Interface edits in a nanobody designed against UPF0145 protein FA014_13225

The target, UPF0145 protein FA014_13225: MIVVTSNEIPGYRIQAVLGEVMGLTVRSTNIGANFTAGFRSIGGGEIPEYTKIMYESRHEVMRRMTEEAAQRGANAIVAMRFDTDSIGQFSEVCAYGTAVIAEPIPGGEPGATGQSAQIAAQQPGR

The starting binder, a 114-residue nanobody: DVQLQESGGGLVQAGGSLRLSCAASGSVSRFNSMGWWRQAPGKEREFVARITRLGITYLADSVKGRFTISIDSAENTLALQMNRLKPEDTAVYYCFAVRRLLYWGQGTQVTVSS

Structure prediction before any mutation:
Amino acid sequence: MIVVTSNEIPGYRIQAVLGEVMGLTVRSTNIGANFTAGFRSIGGGEIPEYTKIMYESRHEVMRRMTEEAAQRGANAIVAMRFDTDSIGQFSEVCAYGTAVIAEPIPGGEPGATGQSAQIAAQQPGR
Amino acid sequence: DVQLQESGGGLVQAGGSLRLSCAASGSVSRFNSMGWWRQAPGKEREFVARITRLGITYLADSVKGRFTISIDSAENTLALQMNRLKPEDTAVYYCFAVRRLLYWGQGTQVTVSS
Repeated sequence: MIVVTSNEIPGYRIQAVLGEVMGLTVRSTNIGANFTAGFRSIGGGEIPEYTKIMYESRHEVMRRMTEEAAQRGANAIVAMRFDTDSIGQFSEVCAYGTAVIAEPIPGGEPGATGQSAQIAAQQPGR
Repeated sequence: DVQLQESGGGLVQAGGSLRLSCAASGSVSRFNSMGWWRQAPGKEREFVARITRLGITYLADSVKGRFTISIDSAENTLALQMNRLKPEDTAVYYCFAVRRLLYWGQGTQVTVSS
């Protein structure tokens, strides 16, 4: 599934807008990493255990968001954003975007890219 | 590569019924969605109906209550039941399917005489 942070997909036309989709997770921050993180955050450096948790959380919410988009019948998501919040001793991570059906623009048409033209040539459009 | 083949089009009198079918070259369960678009002469393509992998259906306001979309897993086909047809329903009806790409059938003519 194509996922972009822009409102458009270079080389593609949006054929249908299927609505907003999201992936959400909530995780506890109260494990041994919290003690280590608190100590290091006073020093101002990177906290590798939190970085790993946040990275894994972002991948998981993207997976959940793309699953919702697929269930709605999409092949792409535009205007994707992350949002993160704290709920007491919990961290919320969310990904959201607009699920769409997109079609590659054929070569020689305005807005085509080299990639879109090659993909369109392999699957003749109507 | 995905190939879609429509059938069941034809000529029918106003108030009549037709059932369109769309056969896919792969399992219909692998698509994110399937559906129907139509295009009347001199007009832009118009959404008719869509069914998702979970069986959730979406119909255009102009066909709600008259058309029903379904998947026949045993026959590996998409169907559009069209009832109480009107002359305004006259168009070429295209099957579509969505997976990584958007795939189209060649279309089938539906003509509704008054």

The site on the target includes a helix end and its adjoining loop (Ala70 to Ala74), strand residues such as Gln15, Asn75, Ile101 and Glu103, and the C-terminal stretch from Ile119 to Arg126. The binder's CDR1 and CDR2 loops meet the helix end, while CDR3 lies against the strands and the C-terminal stretch. Numbering is sequential along each chain and follows no antibody scheme.

All structures and changes in binding here come from computation, not measurement. Each trial edits the template, meaning the best design so far, and is compared with it.

Trial 1. L101K is a predicted setback. In the template, CDR3 residue Leu101 rests against target Ile119 and Gln123. A charged lysine may be a poor partner for the nonpolar isoleucine, but the variant has no reliable pose in which to check this.

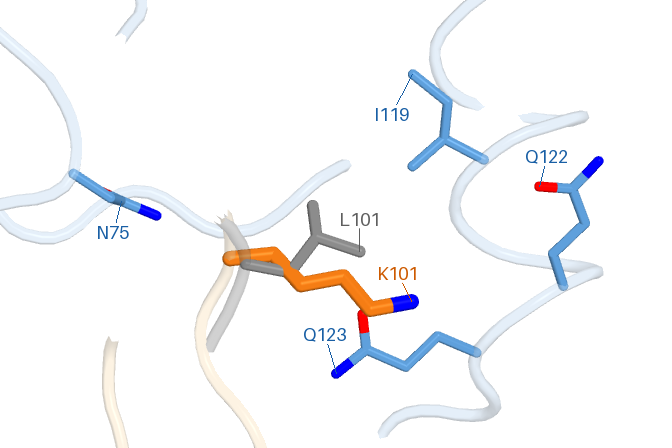
L101K laid onto the template's pose near target Ile119 and Gln123, with the old side chain gray, the new one orange and target residues blue. Throughout, dashed lines are the polar contacts of just the one model drawn; only those that persist from model to model count as bonds in the text.

Trial 2. V98Q/Y103Q is expected to lower affinity. In CDR3, Val98 touches target Asn75 and Ile101, and Tyr103 touches target Gln123. The variant cannot be placed with confidence. Flexible, polar glutamines may replace these packing surfaces poorly, though either edit could be responsible.

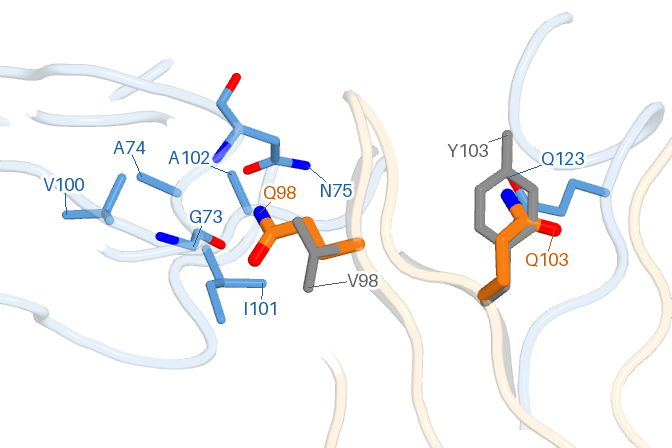
V98Q/Y103Q laid onto the template's pose near target Asn75, Ile101 and Gln123.

Trial 3. R53K, set against the template, computes as about equivalent. Arg53 in CDR2 only grazes target Gln71, and lysine makes no lasting contact, so little seems to be at stake in this exchange of positive side chains. The starting design remains the template.

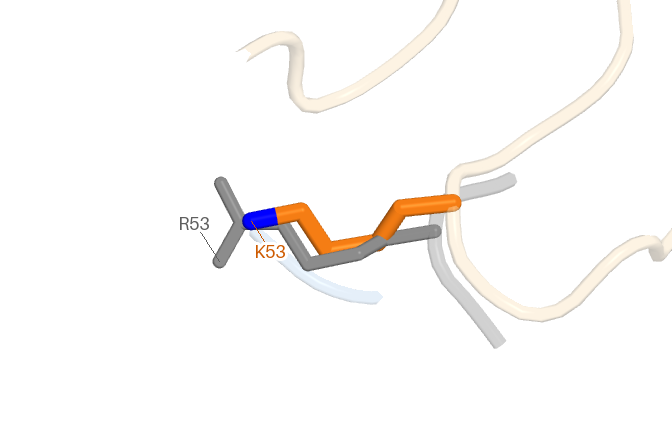
R53K, with no target residue close enough to be drawn.

Trial 4. Following T52A/L102V, predicted binding is enhanced. In CDR2, Ala52 gives up threonine's hydrogen bond to the target's Gln71 backbone but stays against target Arg72. In CDR3, Val102 loses leucine's contacts with target Gln15 and Ile101, while still touching Glu103 and making a backbone hydrogen bond to Gln123. Elsewhere, binder Arg53 settles against target Gln71 and binder Trp104 against target Glu103, while binder Arg50 leaves target Leu18. Smaller side chains may let the loops seat better. Both edits enter the template.

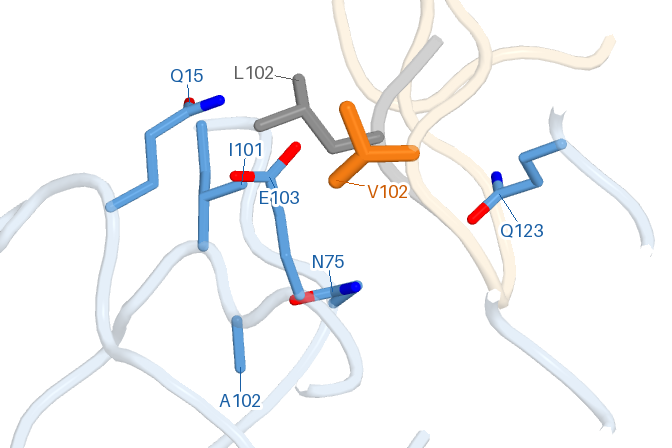
L102V beside target Gln15, Ile101, Glu103 and Gln123.

Trial 5. With S33N/R53K, modelled binding deteriorates sharply. Ser33 in CDR1 lies against target Gly73 and hydrogen-bonds to its backbone, while binder Arg53 touches target Ala70 and Gln71. No dependable pose emerges for the variant. Since R53K is neutral on the earlier template, crowding by the larger asparagine is the likelier cause.

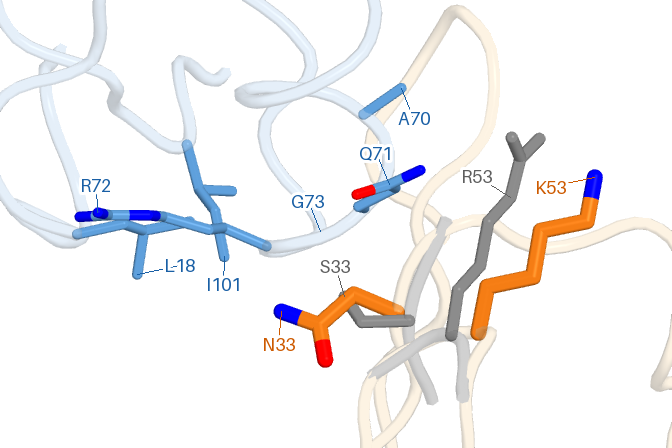
S33N/R53K beside target Ala70, Gln71 and Gly73.

Trial 6. The binder bearing L54A is predicted to outperform the template. Leu54 in CDR2 has no stable target contact in this template, whereas Ala54 forms a backbone-to-backbone hydrogen bond with target Gln71. Binder Arg50 also gains contact with target Ile101. Trimming a side chain may let the main chain approach more closely. L54A is carried forward.

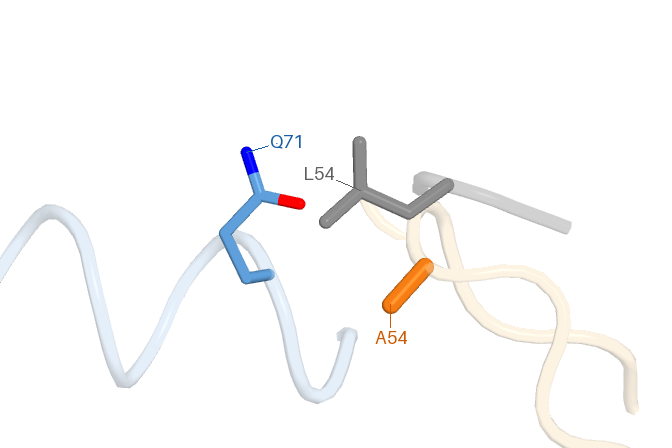
L54A beside target Gln71.

Trial 7. S33A/R53K is a predicted improvement. Binder Ala33 loses serine's hydrogen bond but remains against target Gly73, and binder Lys53 touches target Gln71 as arginine does. Glycine has no side chain, so a methyl group may fit snugly against it. The contrast with trial 5 points toward position 33, although the templates differ and neither edit is isolated here. Both join the template.

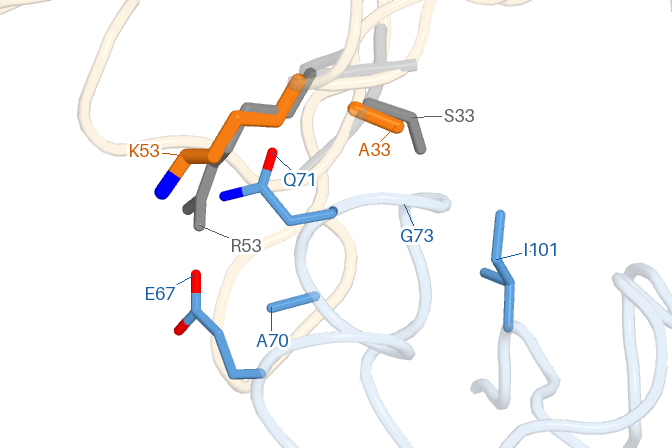
S33A/R53K beside target Ala70, Gln71 and Gly73.

Trial 8. A33V/V102I is expected to lower affinity greatly. It enlarges binder Ala33, against target Gly73, and binder Val102, against target Glu103. The variant lacks a trustworthy pose, but a plausible reading is that one or both spots have no room for extra carbon.

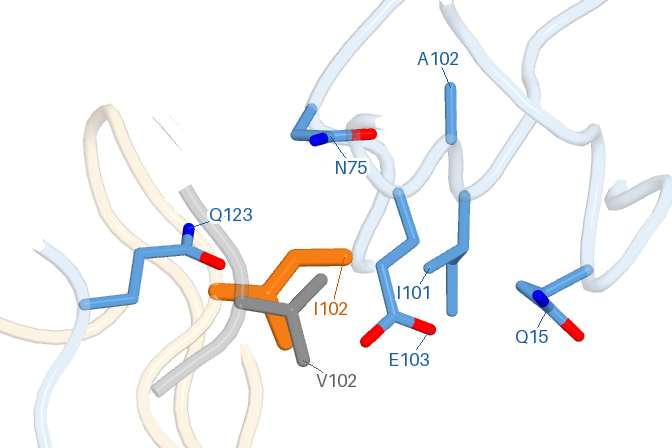
V102I beside target Gln15, Ile101 and Glu103.

Trial 9. A52T/V102L computes as far worse than the template. It reverses trial 4, restoring larger residues where binder Ala52 meets target Arg72 and binder Val102 meets target Glu103, and it yields no reliable pose. The starting design accommodates both residues, so the intervening edits may have tightened the fit.

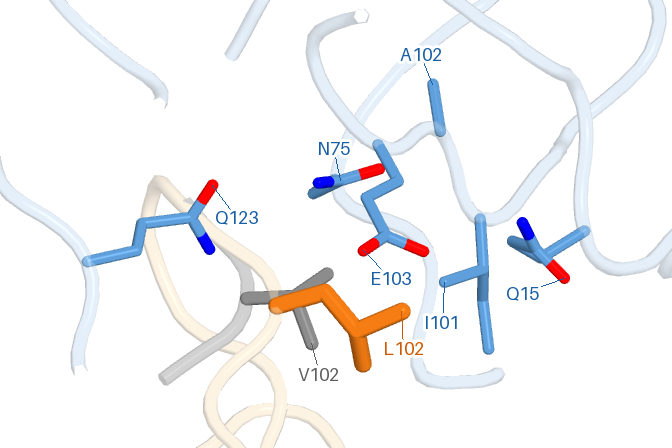
V102L beside target Gln15, Ile101 and Glu103.

Trial 10. Following R100Y/V102R, predicted binding is greatly reduced. Arg100 in CDR3 hydrogen-bonds through its backbone to target Asn75, whereas tyrosine only brushes target Met1 and Asn75. Binder Arg102 replaces valine's packing against target Glu103 with a salt bridge and reaches target Gln15. Binder Trp104 gains contact with target Gly125 but loses its hydrogen bond and packing with Glu103. The new charge pair may cost more than it supplies.

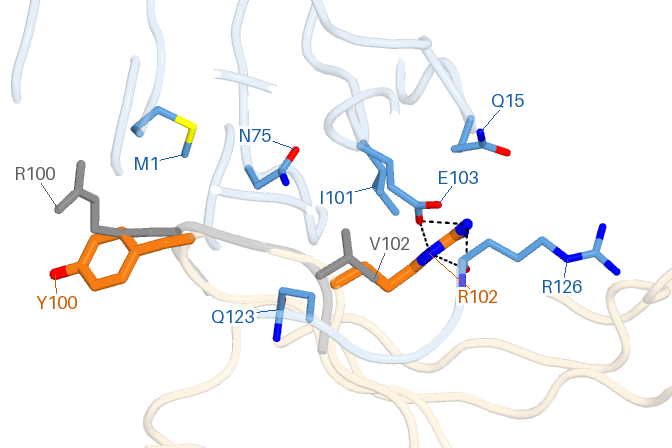
R100Y/V102R beside target Met1, Gln15, Asn75 and Glu103.

Trial 11. With R50I/R100A, modelled binding falls steeply. Arg50 in CDR2 lies against target Ile101, which the shorter isoleucine hardly reaches. Binder Ala100 keeps the backbone bond to target Asn75, and binder Tyr58 gains contact with target Leu18. Lost reach at position 50 is a possible cause, though the edits are not separated.

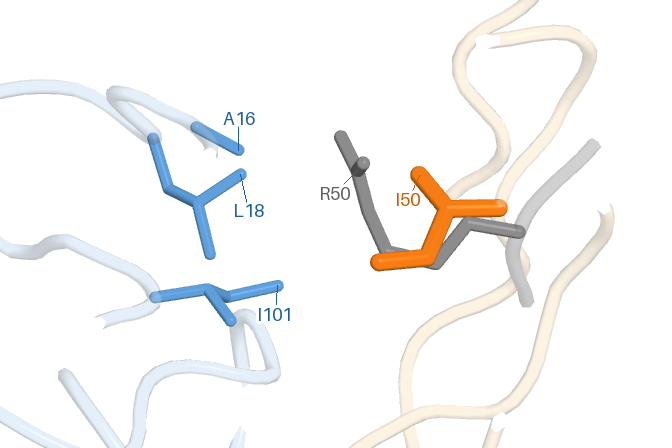
R50I beside target Ala16, Leu18 and Ile101.

Trial 12. The binder bearing R50W/A52W is predicted to underperform the template by a wide margin. Binder Arg50 touches target Ile101, and binder Ala52 touches target Arg72. The variant cannot be confidently positioned, perhaps because two bulky, rigid rings keep CDR2 from seating.

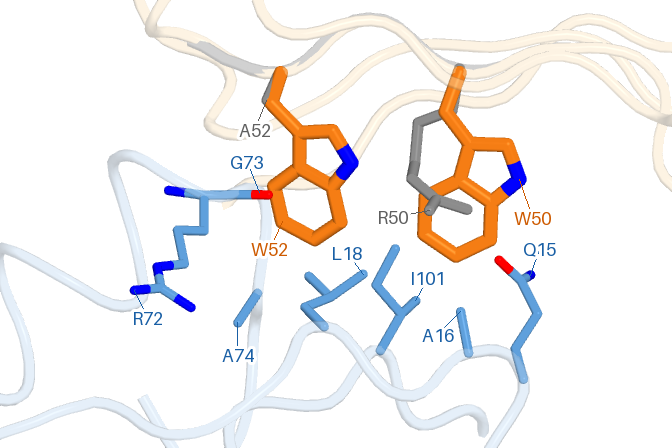
R50W/A52W laid onto the template's pose near target Leu18, Arg72 and Ile101.

Trial 13. V98I/L101T is a predicted setback. Binder Ile98 retains valine's contacts with target Asn75 and Ile101, and binder Thr101 still touches target Ile119, so the contacts do not explain the loss. As in trial 1, a more polar replacement for leucine may suit Ile119 less well.

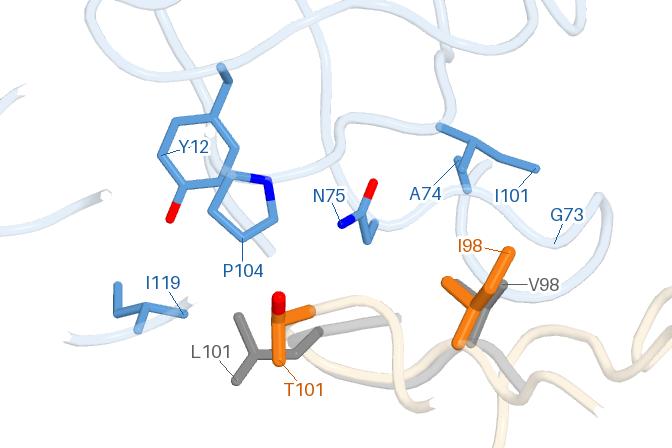
V98I/L101T beside target Asn75, Ile101 and Ile119.

Trial 14. N32S is expected to lower affinity. At this CDR1 position, both asparagine and serine touch target Ala70 and Gly73 and hydrogen-bond to the backbone of Ala74. The single edit shows a preference for asparagine that the contacts leave unexplained.

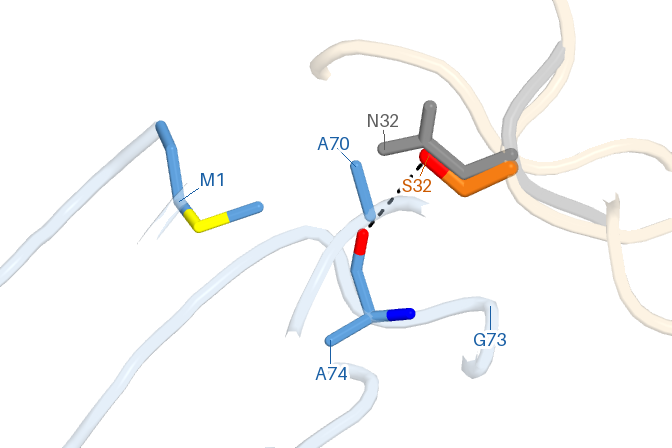
N32S beside target Ala70, Gly73 and Ala74.

Trial 15. V102R computes as far worse than the template. Arginine trades valine's packing against target Glu103 for a salt bridge and adds a backbone hydrogen bond to target Gln123. As in trial 10, binder Trp104 loses its hydrogen bond and packing with Glu103. This edit alone is enough for a large loss, probably because arginine displaces tryptophan from their shared partner.

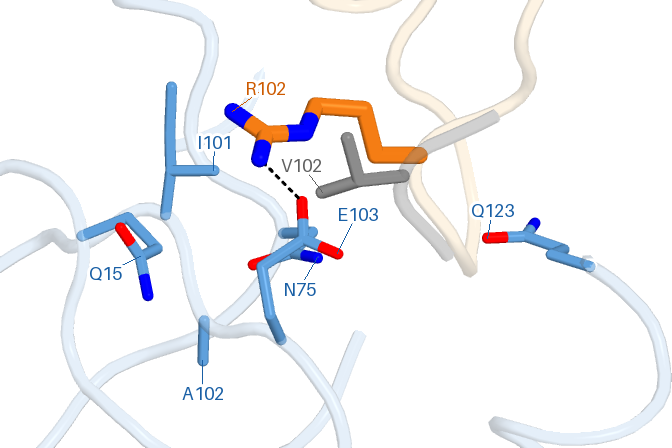
V102R beside target Gln15, Glu103 and Gln123.

Trial 16. Following A33G/R100Y, predicted binding is reduced. Without alanine's methyl group, binder Gly33 scarcely meets target Gly73. Binder Tyr100 preserves the backbone bond to target Asn75, but binder Arg50 loses contact with target Ile101. Glycine may be too small or flexible here, though tyrosine could also contribute.

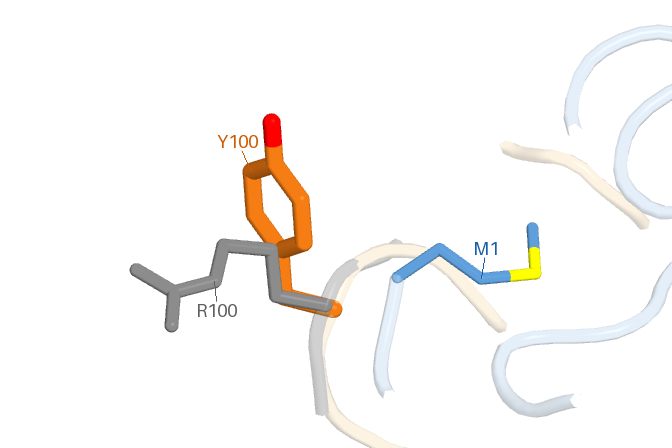
R100Y beside target Met1.

Trial 17. With F96N/R100L, modelled binding holds about steady. Phe96 in CDR3 only skims target Gln15, and asparagine makes no persistent contact. Binder Leu100 keeps arginine's bond to target Asn75, which uses the binder's main chain. Neither original side chain appears essential, and the template stays unchanged.

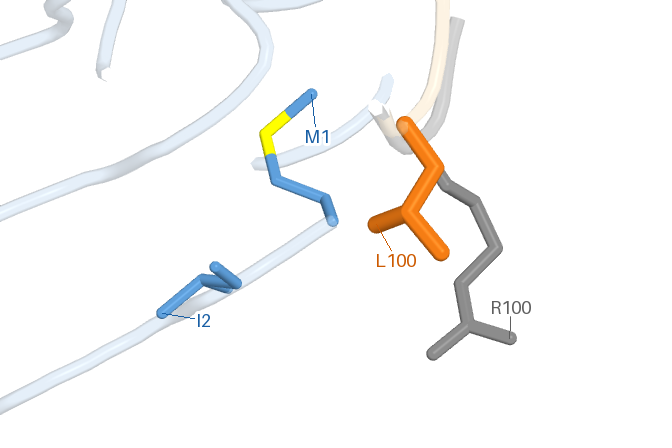
R100L beside target Met1 and Ile2.

Trial 18. The binder bearing A52F/K53N is predicted to fall far short of the template. Binder Ala52 and Lys53 rest against target Arg72 and Gln71 respectively, and the variant has no credible pose. Crowding at position 52 would fit the threonine and tryptophan results, though K53N may share the blame.

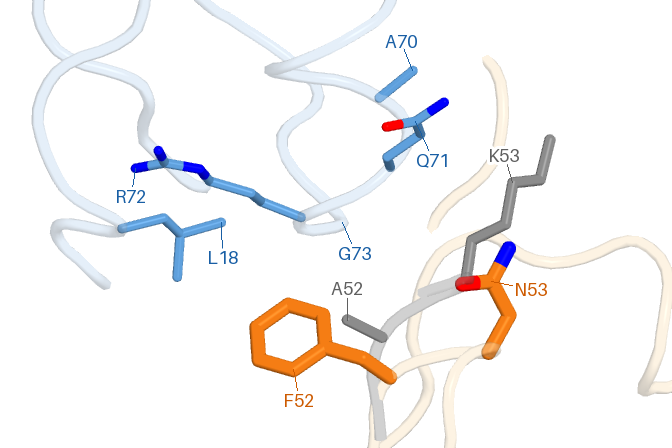
A52F/K53N beside target Gln71, Arg72 and Gly73.

The best design overall comes from trial 7 and carries S33A/T52A/R53K/L54A/L102V. It is predicted to bind far better than the starting design, with moderate confidence in its modelled interface.

Its sequence: DVQLQESGGGLVQAGGSLRLSCAASGSVSRFNAMGWWRQAPGKEREFVARIAKAGITYLADSVKGRFTISIDSAENTLALQMNRLKPEDTAVYYCFAVRRLVYWGQGTQVTVSS

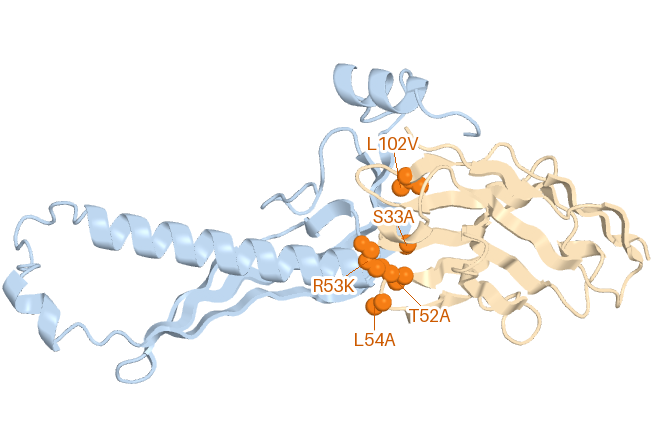
The whole final complex, with the target pale blue, the binder pale orange and the side chains that differ from the start as orange spheres.

Around the target's helix end, the predictions favor small binder side chains: alanine at 33 against Gly73, at 52 against Arg72, and at 54, where the backbone bonds to Gln71. They also favor binder Asn32 for the bond to target Ala74, and the long Arg50 for reaching target Ile101. Binder position 53 accepts lysine or arginine.

In CDR3, the predictions favor nonpolar residues of the appropriate size: Val98 against target Asn75 and Ile101, Leu101 against target Ile119, and Val102 against target Glu103, leaving room for binder Trp104 to reach that glutamate. Binder positions 96 and 100 tolerate some change.

Many of these preferences rest on paired edits and are therefore tentative. Within that limit, the predictions favor a binder that avoids bulk at 33 and 52, glycine at 33, serine at 32, polar replacements at 98 and 101, and arginine at 102, even though it offers a salt bridge.